The target was a thioredoxin from Myxococcota, a member of the family of small proteins that reduce disulfide bonds. The site, addressed here by an antibody Fv, lay around its WCGPC motif and the neighbouring loops.

Target sequence: MASELVKTVTDQTFDAEVLKSDVPVLLDFTATWCGPCKALSPIVDKIAKGYAGRLKVAKLDIDDSPQTPASLQIRGVPTVILFKGGREVGRSVGLAPESKLVAMFEAHLG

Starting Fv: VH: QVQLQESGPGLVKPSQTLSLTCSFSGFKITYYADNFGWIRQPSGKGLEWLAHIEYEGFTDYNPSLKSRLTISKDTSKNQVSLKITSVTAADTAVYFCARAPAGDPAKIDWGQGTLVTVSS VL: DIQMTQSTSSLSASVGDRVTITCRASQDIGHRVSWYQQKPGKAVKLLIYYASRLQSGVPSRFSGSGSGTDYTLTISSLQQEDFATYFCLQTFQFSYTFGQGTKLEIK

Predicted complex (target, then binder):
Amino acid sequence: MASELVKTVTDQTFDAEVLKSDVPVLLDFTATWCGPCKALSPIVDKIAKGYAGRLKVAKLDIDDSPQTPASLQIRGVPTVILFKGGREVGRSVGLAPESKLVAMFEAHLG
Amino acid sequence: QVQLQESGPGLVKPSQTLSLTCSFSGFKITYYADNFGWIRQPSGKGLEWLAHIEYEGFTDYNPSLKSRLTISKDTSKNQVSLKITSVTAADTAVYFCARAPAGDPAKIDWGQGTLVTVSS
Amino acid sequence: DIQMTQSTSSLSASVGDRVTITCRASQDIGHRVSWYQQKPGKAVKLLIYYASRLQSGVPSRFSGSGSGTDYTLTISSLQQEDFATYFCLQTFQFSYTFGQGTKLEIK
């Protein structure tokens, strides 16, 4: 079961949930058919629990919501993007260990 | 522009290992987003997905055949290969290699297929 | 594994007919279904992906619909070149699985 703390974002909710968020957003671009995405999921869930209130963690399914990944030039999954203040401030392509993802976002927390 | 070409033995005896190779032209198989796989079709029957290999080297296999299948990439030869061990007459089929551009399995590029017959 | 069932193995029709081919998944696959056309001696051709999205270059007489476990391919006015075998494919999760195929024959 995916963490209840990891919100689902779609093309329709991306602006409100990600770009206009009051806290930084770690957005996991994923797909149901992606093997490495399944390996990343528990890492993203752990981050969501450990940083609740300081970091918003969300996921977007690239099949269900193809417009946002196209506009961000996503070329494959998994891809994790950090947003702060309505702008992309970091990107991790491919399966990454927790330490790499934490290093990417920790300096941006309030 | 992108072409997939299967190569195989044509005839294989029961209990032997079937080896198939897919050669690509018009792109390199090290391209980040692309996934590759193998599909077969026994005569007069439906299609069956056998295996896939992802850009980072992750593999998945059809569970009913998993113990007999190996998929691999050879980047120096720009090839993807499939091995099926301990073949029987049930493995007689047309074998297709497959490419999922940008990893999206909804949109498969298919090779022309190569017939493999398992017969004593 | 997710089973994909095409209950009709063969269907006879005439040019101009409206034809519907159905595919049922053993679980909810959230529109992750593609439809393919197979003719002897020709490359397998993608028609529809994500249940209802028409592939570039495919005639508009082809359409797809459905949700959950039930999906359909429709040919609104059958043409001579449409006599072929049609397969659904689920891509929700590996092992990706095909329906058994429906052969569309001239009546």

All structures and binding effects described here were computed, and none was measured. Residues are numbered sequentially along each chain. Binder residues carry the label VH or VL, and unlabelled residues belong to the target.

In the starting model, VL R32, VL Y50 and VL R53 faced the acidic D61, D63 and D64. VL F92 lay against T32, VL Y96 and VH P105 met W33, and the second VH loop reached from G35 and P36 to G94 and L95. Each trial altered the template, meaning the best design so far.

The first trial combined VH A102→D + VL T91→W, which, according to the prediction, made the binder worse at holding the target. The new tryptophan pressed against W33 and D63, while the aspartate only grazed R75 and G76. Meanwhile VL Y96 lost its packing on W33, and VL R53 its hydrogen bond to the D63 backbone. The bulky ring may have displaced useful contacts, but neither mutation was tested alone.

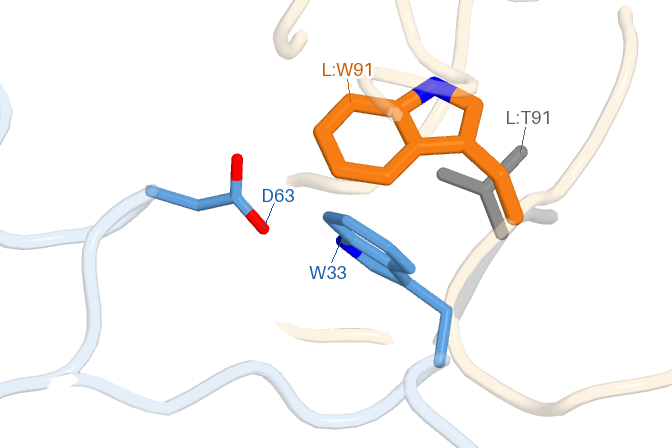
VL T91→W beside W33 and D63, with the old side chain gray, the new one orange and target residues blue. Each close-up shows one of several predicted models, with close polar atoms joined by dashes; the description keeps to bonds found in a majority of the models.

With VL R53→T set against the template, the predicted advantage lay heavily with the template. The arginine had hydrogen-bonded to the D63 backbone, and the variant could not be placed reliably on the target. Threonine probably lacked the reach and positive charge suited to this acidic loop.

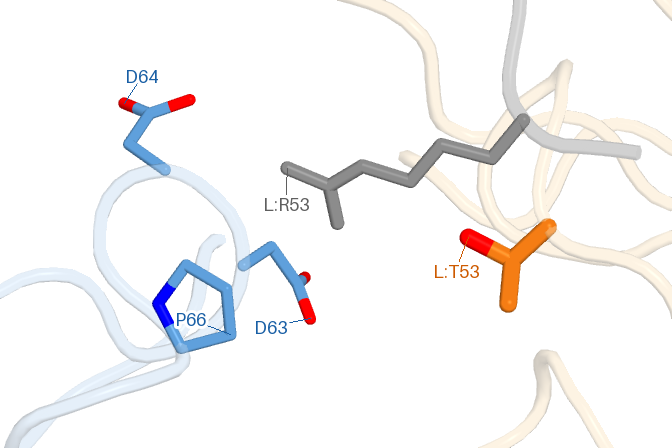
VL R53→T with D63, D64 and P66.

In the modelled complex, VL F92→G + VL Y96→S was a strongly affinity-reducing change. It removed the rings that had rested on T32 and W33, and no dependable binding geometry emerged. Lost aromatic packing was a likely cause, though the share of each mutation was unknown.

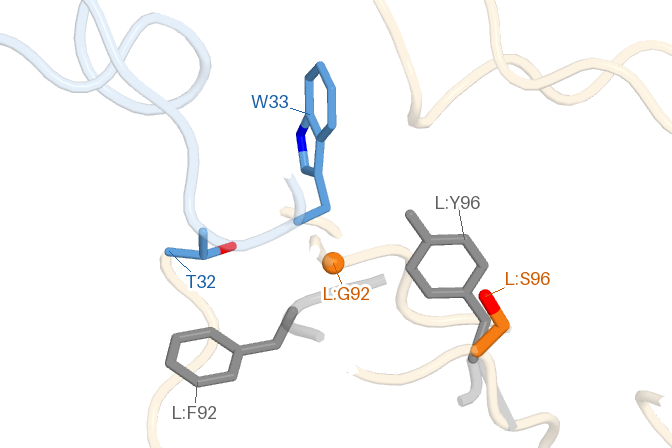
VL F92→G + VL Y96→S laid onto the earlier design's pose, with T32 and W33.

Against the target, the VH D60→E form was predicted to perform better than the template. Aspartate had made no lasting contact, whereas glutamate, one methylene longer, just reached G35. So faint a contact did not readily explain the gain. This variant became the template.

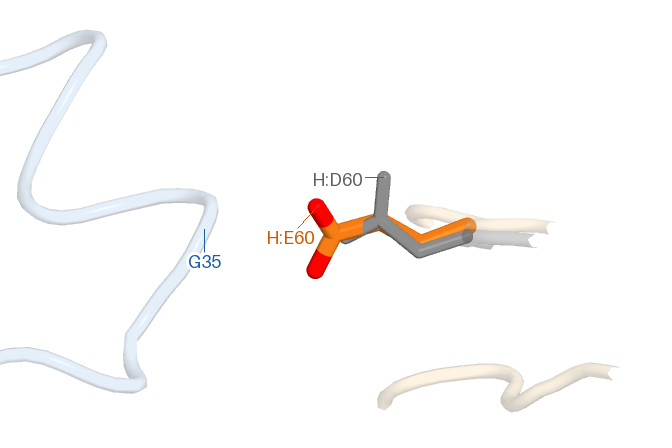
VH D60→E near G35.

In predicted binding, the VL Y50→H + VL Y96→R variant was essentially unchanged. Histidine kept the tyrosine's contacts with D63 and D64 and added a hydrogen bond to the D63 backbone. The arginine, however, left W33, while VH E54 lost its packing on P36 and VL R32 its salt bridge to D63. Gains and losses may have cancelled, and the template stayed.

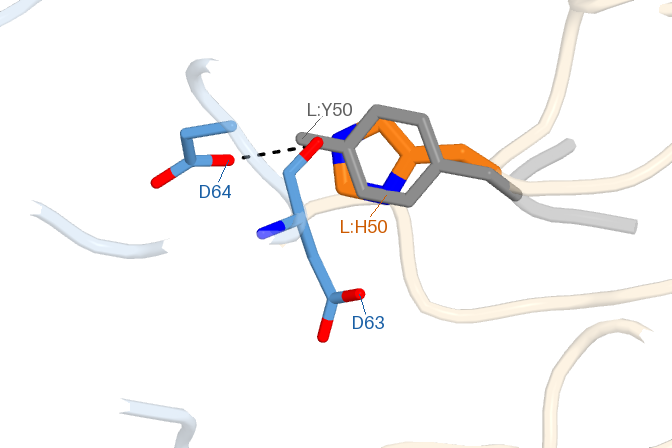
VL Y50→H with D63 and D64.

VL R32→K, by the prediction, made the binder far worse at holding the target. In the template, this arginine formed salt bridges with D61, D63 and D64; with lysine, the arrangement of the complex was uncertain. Since both are positive, arginine's broad guanidinium group, which can engage several carboxylates, probably mattered beyond charge alone.

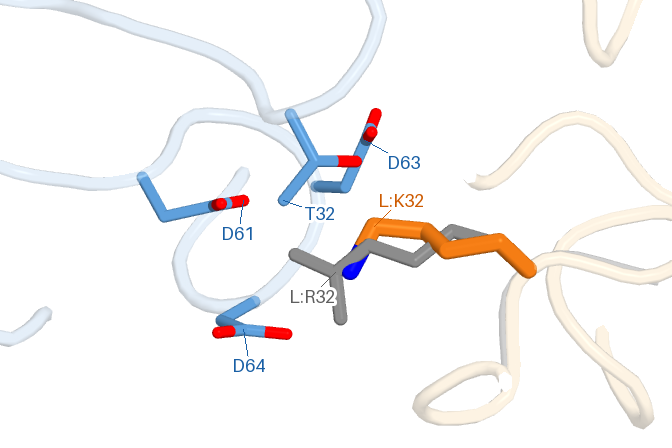
VL R32→K with T32, D61, D63 and D64.

VH D104→Y versus the template came out as roughly a tie in computed binding. Aspartate had touched W33 but sat near the like-charged D63. Tyrosine packed against both and hydrogen-bonded to D63, and VL Y50 gained packing on D64. These attractive-looking contacts brought no clear benefit, and the mutation was not adopted in this trial.

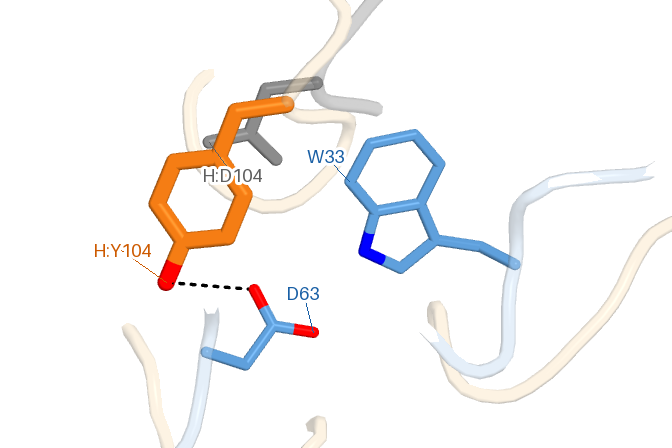
VH D104→Y with W33 and D63.

For the binder in the complex, VH G103→S was computed to reduce affinity. Glycine had brushed W33, whereas serine brushed I62, I74 and R75. VL Y50 gained packing on D64, but VL R32 lost its salt bridge there. Glycine permits backbone shapes that other residues resist, so a side chain may have reshaped the loop.

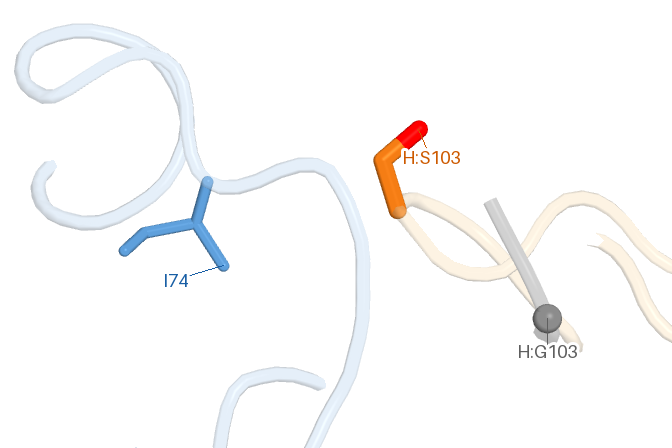
VH G103→S near I74, with the old binder laid onto the new pose.

The VH E56→F + VL Y96→F form performed better than the template in the binding prediction. Glutamate had only skimmed G94 and L95, whereas VH F56 lay against V93 and G94, a nonpolar side chain and a glycine that suit a flat ring. VL F96 kept the packing on W33 without the hydroxyl. The new VH contact was a plausible source of the gain, but the mutations were not separated. Both were carried forward.

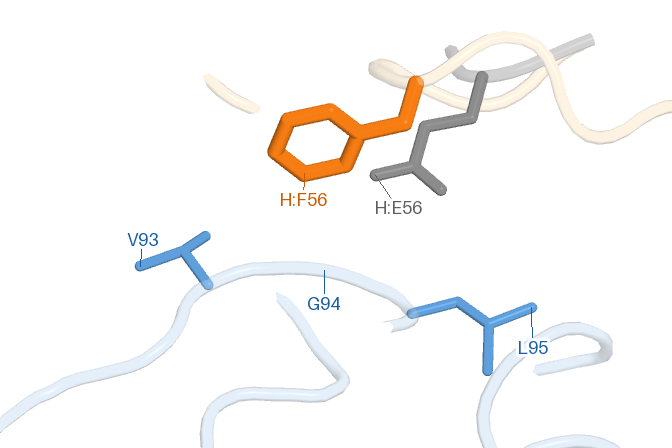
VH E56→F with V93, G94 and L95.

As for binding, the VL F92→V variant was predicted to be severely impaired. Phenylalanine had covered T32 while its backbone hydrogen-bonded to T32 and W33, and valine yielded no trustworthy placement. A short, branched side chain may have failed both to cover T32 and to hold that backbone in position.

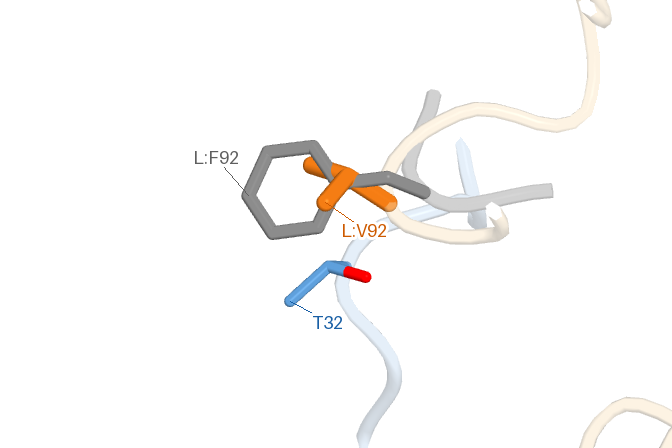
VL F92→V beside T32.

According to the prediction, VH A102→I left the binder about as good at holding the target as before. Isoleucine turned a marginal touch on R75 and G76 into real packing. At D64, a backbone hydrogen bond from VL R53 appeared and the VL R32 salt bridge disappeared. The larger side chain evidently fitted, but it was not kept.

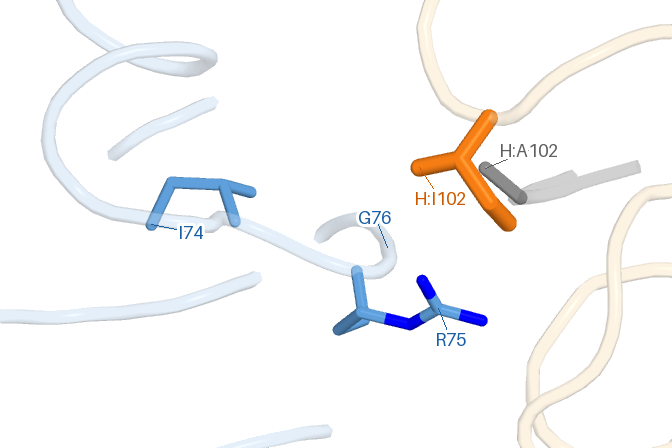
VH A102→I with I74, R75 and G76.

Between VH G103→Q + VL T91→S and the template, predicted binding favored the template. The VL serine, like threonine, scarcely met T32 and W33, and the glutamine traded a light touch on W33 for light touches on I62, I74 and R75. VL F94 gained packing on W33, while VL R32 lost its bridge to D64. The resemblance to VH G103→S pointed to the lost glycine, without excluding a VL contribution.

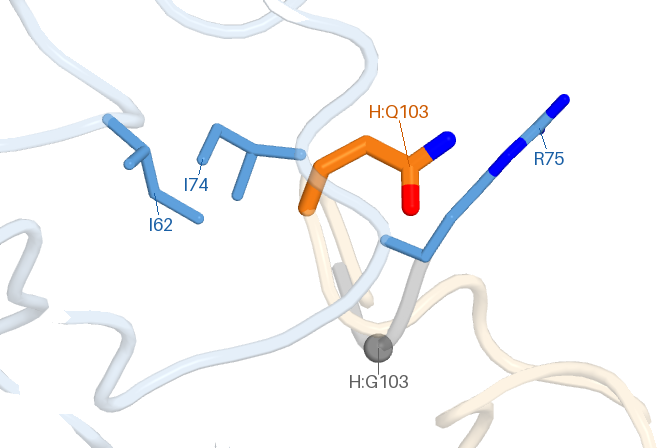
VH G103→Q with I62, I74 and R75, the old binder laid onto the new pose.

Within the modelled complex, VH A33→E was an approximately affinity-neutral change. Both side chains rested against R75, and glutamate formed no salt bridge with it. A nearby opposite charge was apparently not enough, and the alanine stayed.

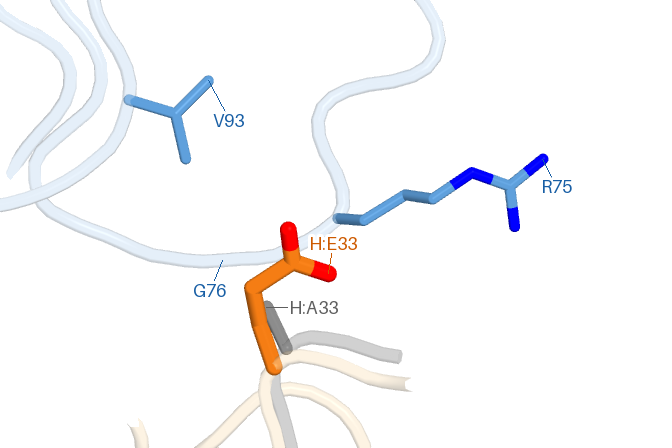
VH A33→E with R75, G76 and V93.

Tried again on the current template, the VH D104→Y form was predicted to perform better against the target. It removed the negative charge near D63 and this time set the ring against the hydrophobic I62. VL R53 gained a hydrogen bond to the D64 backbone, while VL R32 lost its bridge to D64. Since the earlier tie, the template had acquired VH F56 and VL F96, suggesting that the tyrosine's value depended on its surroundings. This variant became the template.

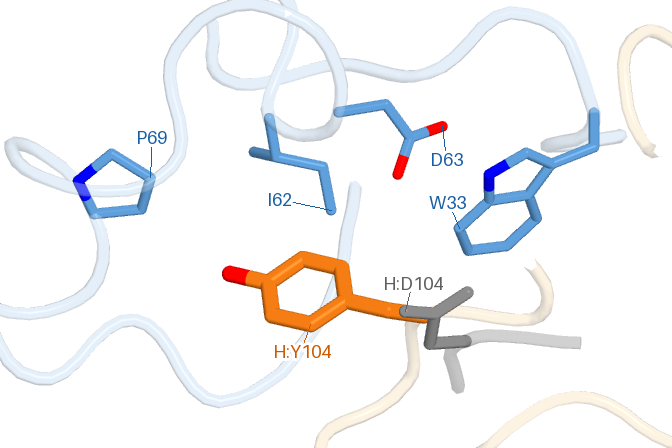
VH D104→Y with W33, I62, D63 and P69.

Binding-wise, the VL G30→R + VL F92→Y variant was computed to be little changed. Where glycine had made no stable contact, arginine formed a salt bridge with D64. VL R32 also regained D64, but VL R53 lost its hydrogen bond to that residue's backbone. Tyrosine preserved the phenylalanine's contacts with T32 and W33, consistent with a need for an aromatic ring. Neither mutation was retained.

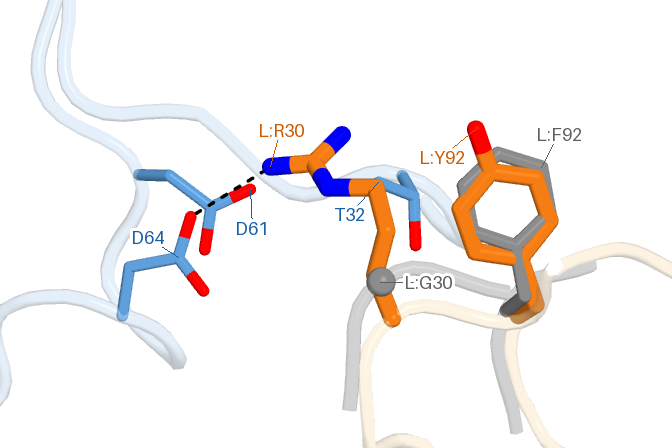
VL G30→R + VL F92→Y with T32, D61 and D64.

VH G103→L was predicted to make the binder worse at holding the target. Unlike glycine, which only brushed W33, leucine nestled against I62, I74, R75 and G76. Yet packing was lost between VH F56 and V93, VH F58 and G35, and VH Y104 and I62. The local gain seemed to come at the expense of the wider fit.

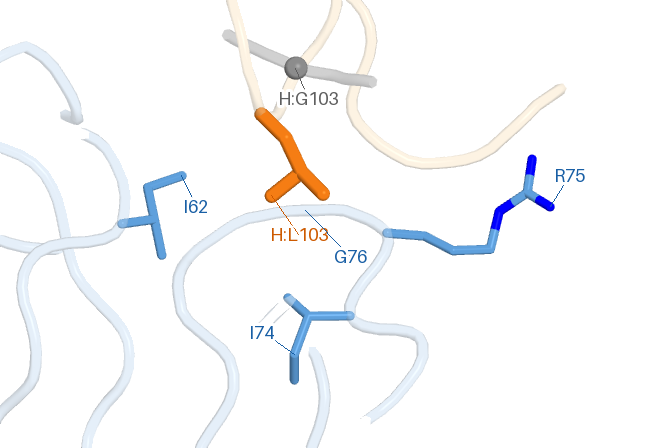
VH G103→L with I62, I74, R75 and G76.

The best design overall carried VH E56→F + VH D60→E + VH D104→Y + VL Y96→F. It was predicted to bind far better than the starting Fv, and its interface was modelled with confidence.

Final Fv: VH: QVQLQESGPGLVKPSQTLSLTCSFSGFKITYYADNFGWIRQPSGKGLEWLAHIEYFGFTEYNPSLKSRLTISKDTSKNQVSLKITSVTAADTAVYFCARAPAGYPAKIDWGQGTLVTVSS VL: DIQMTQSTSSLSASVGDRVTITCRASQDIGHRVSWYQQKPGKAVKLLIYYASRLQSGVPSRFSGSGSGTDYTLTISSLQQEDFATYFCLQTFQFSFTFGQGTKLEIK

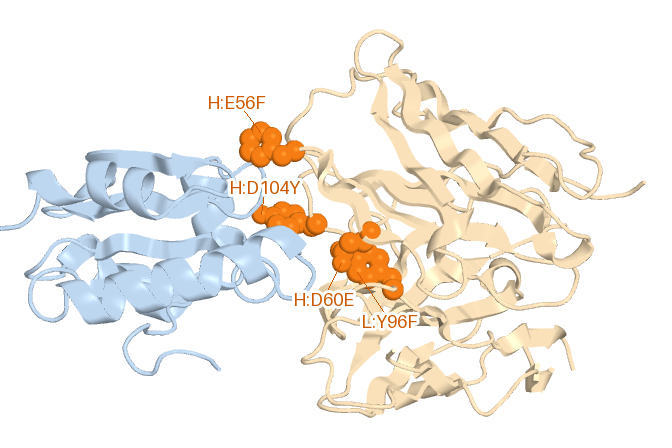
The whole final complex, with the target pale blue, the binder pale orange and side chains that differ from the start as orange spheres.

Taken together, the predictions favored arginines at VL 32 and VL 53 facing the acidic stretch from D61 to D64, with VL Y50 alongside. They favored aromatic rings at VL 92 and VL 96 against T32 and W33, where VH P105 also packed. The best design placed phenylalanine at VH 56 over V93 and G94 and, in that setting, benefited from tyrosine at VH 104 against I62. Glutamate was preferred at VH 60 for unclear reasons, while VH E54, VH Y55 and VH F58 made contacts but were never varied. The changes to avoid were shortening either arginine, even to lysine at VL 32, removing the ring at VL 92, and replacing the glycine at VH 103, where every variant was predicted to bind worse, even one that packed closely against the target.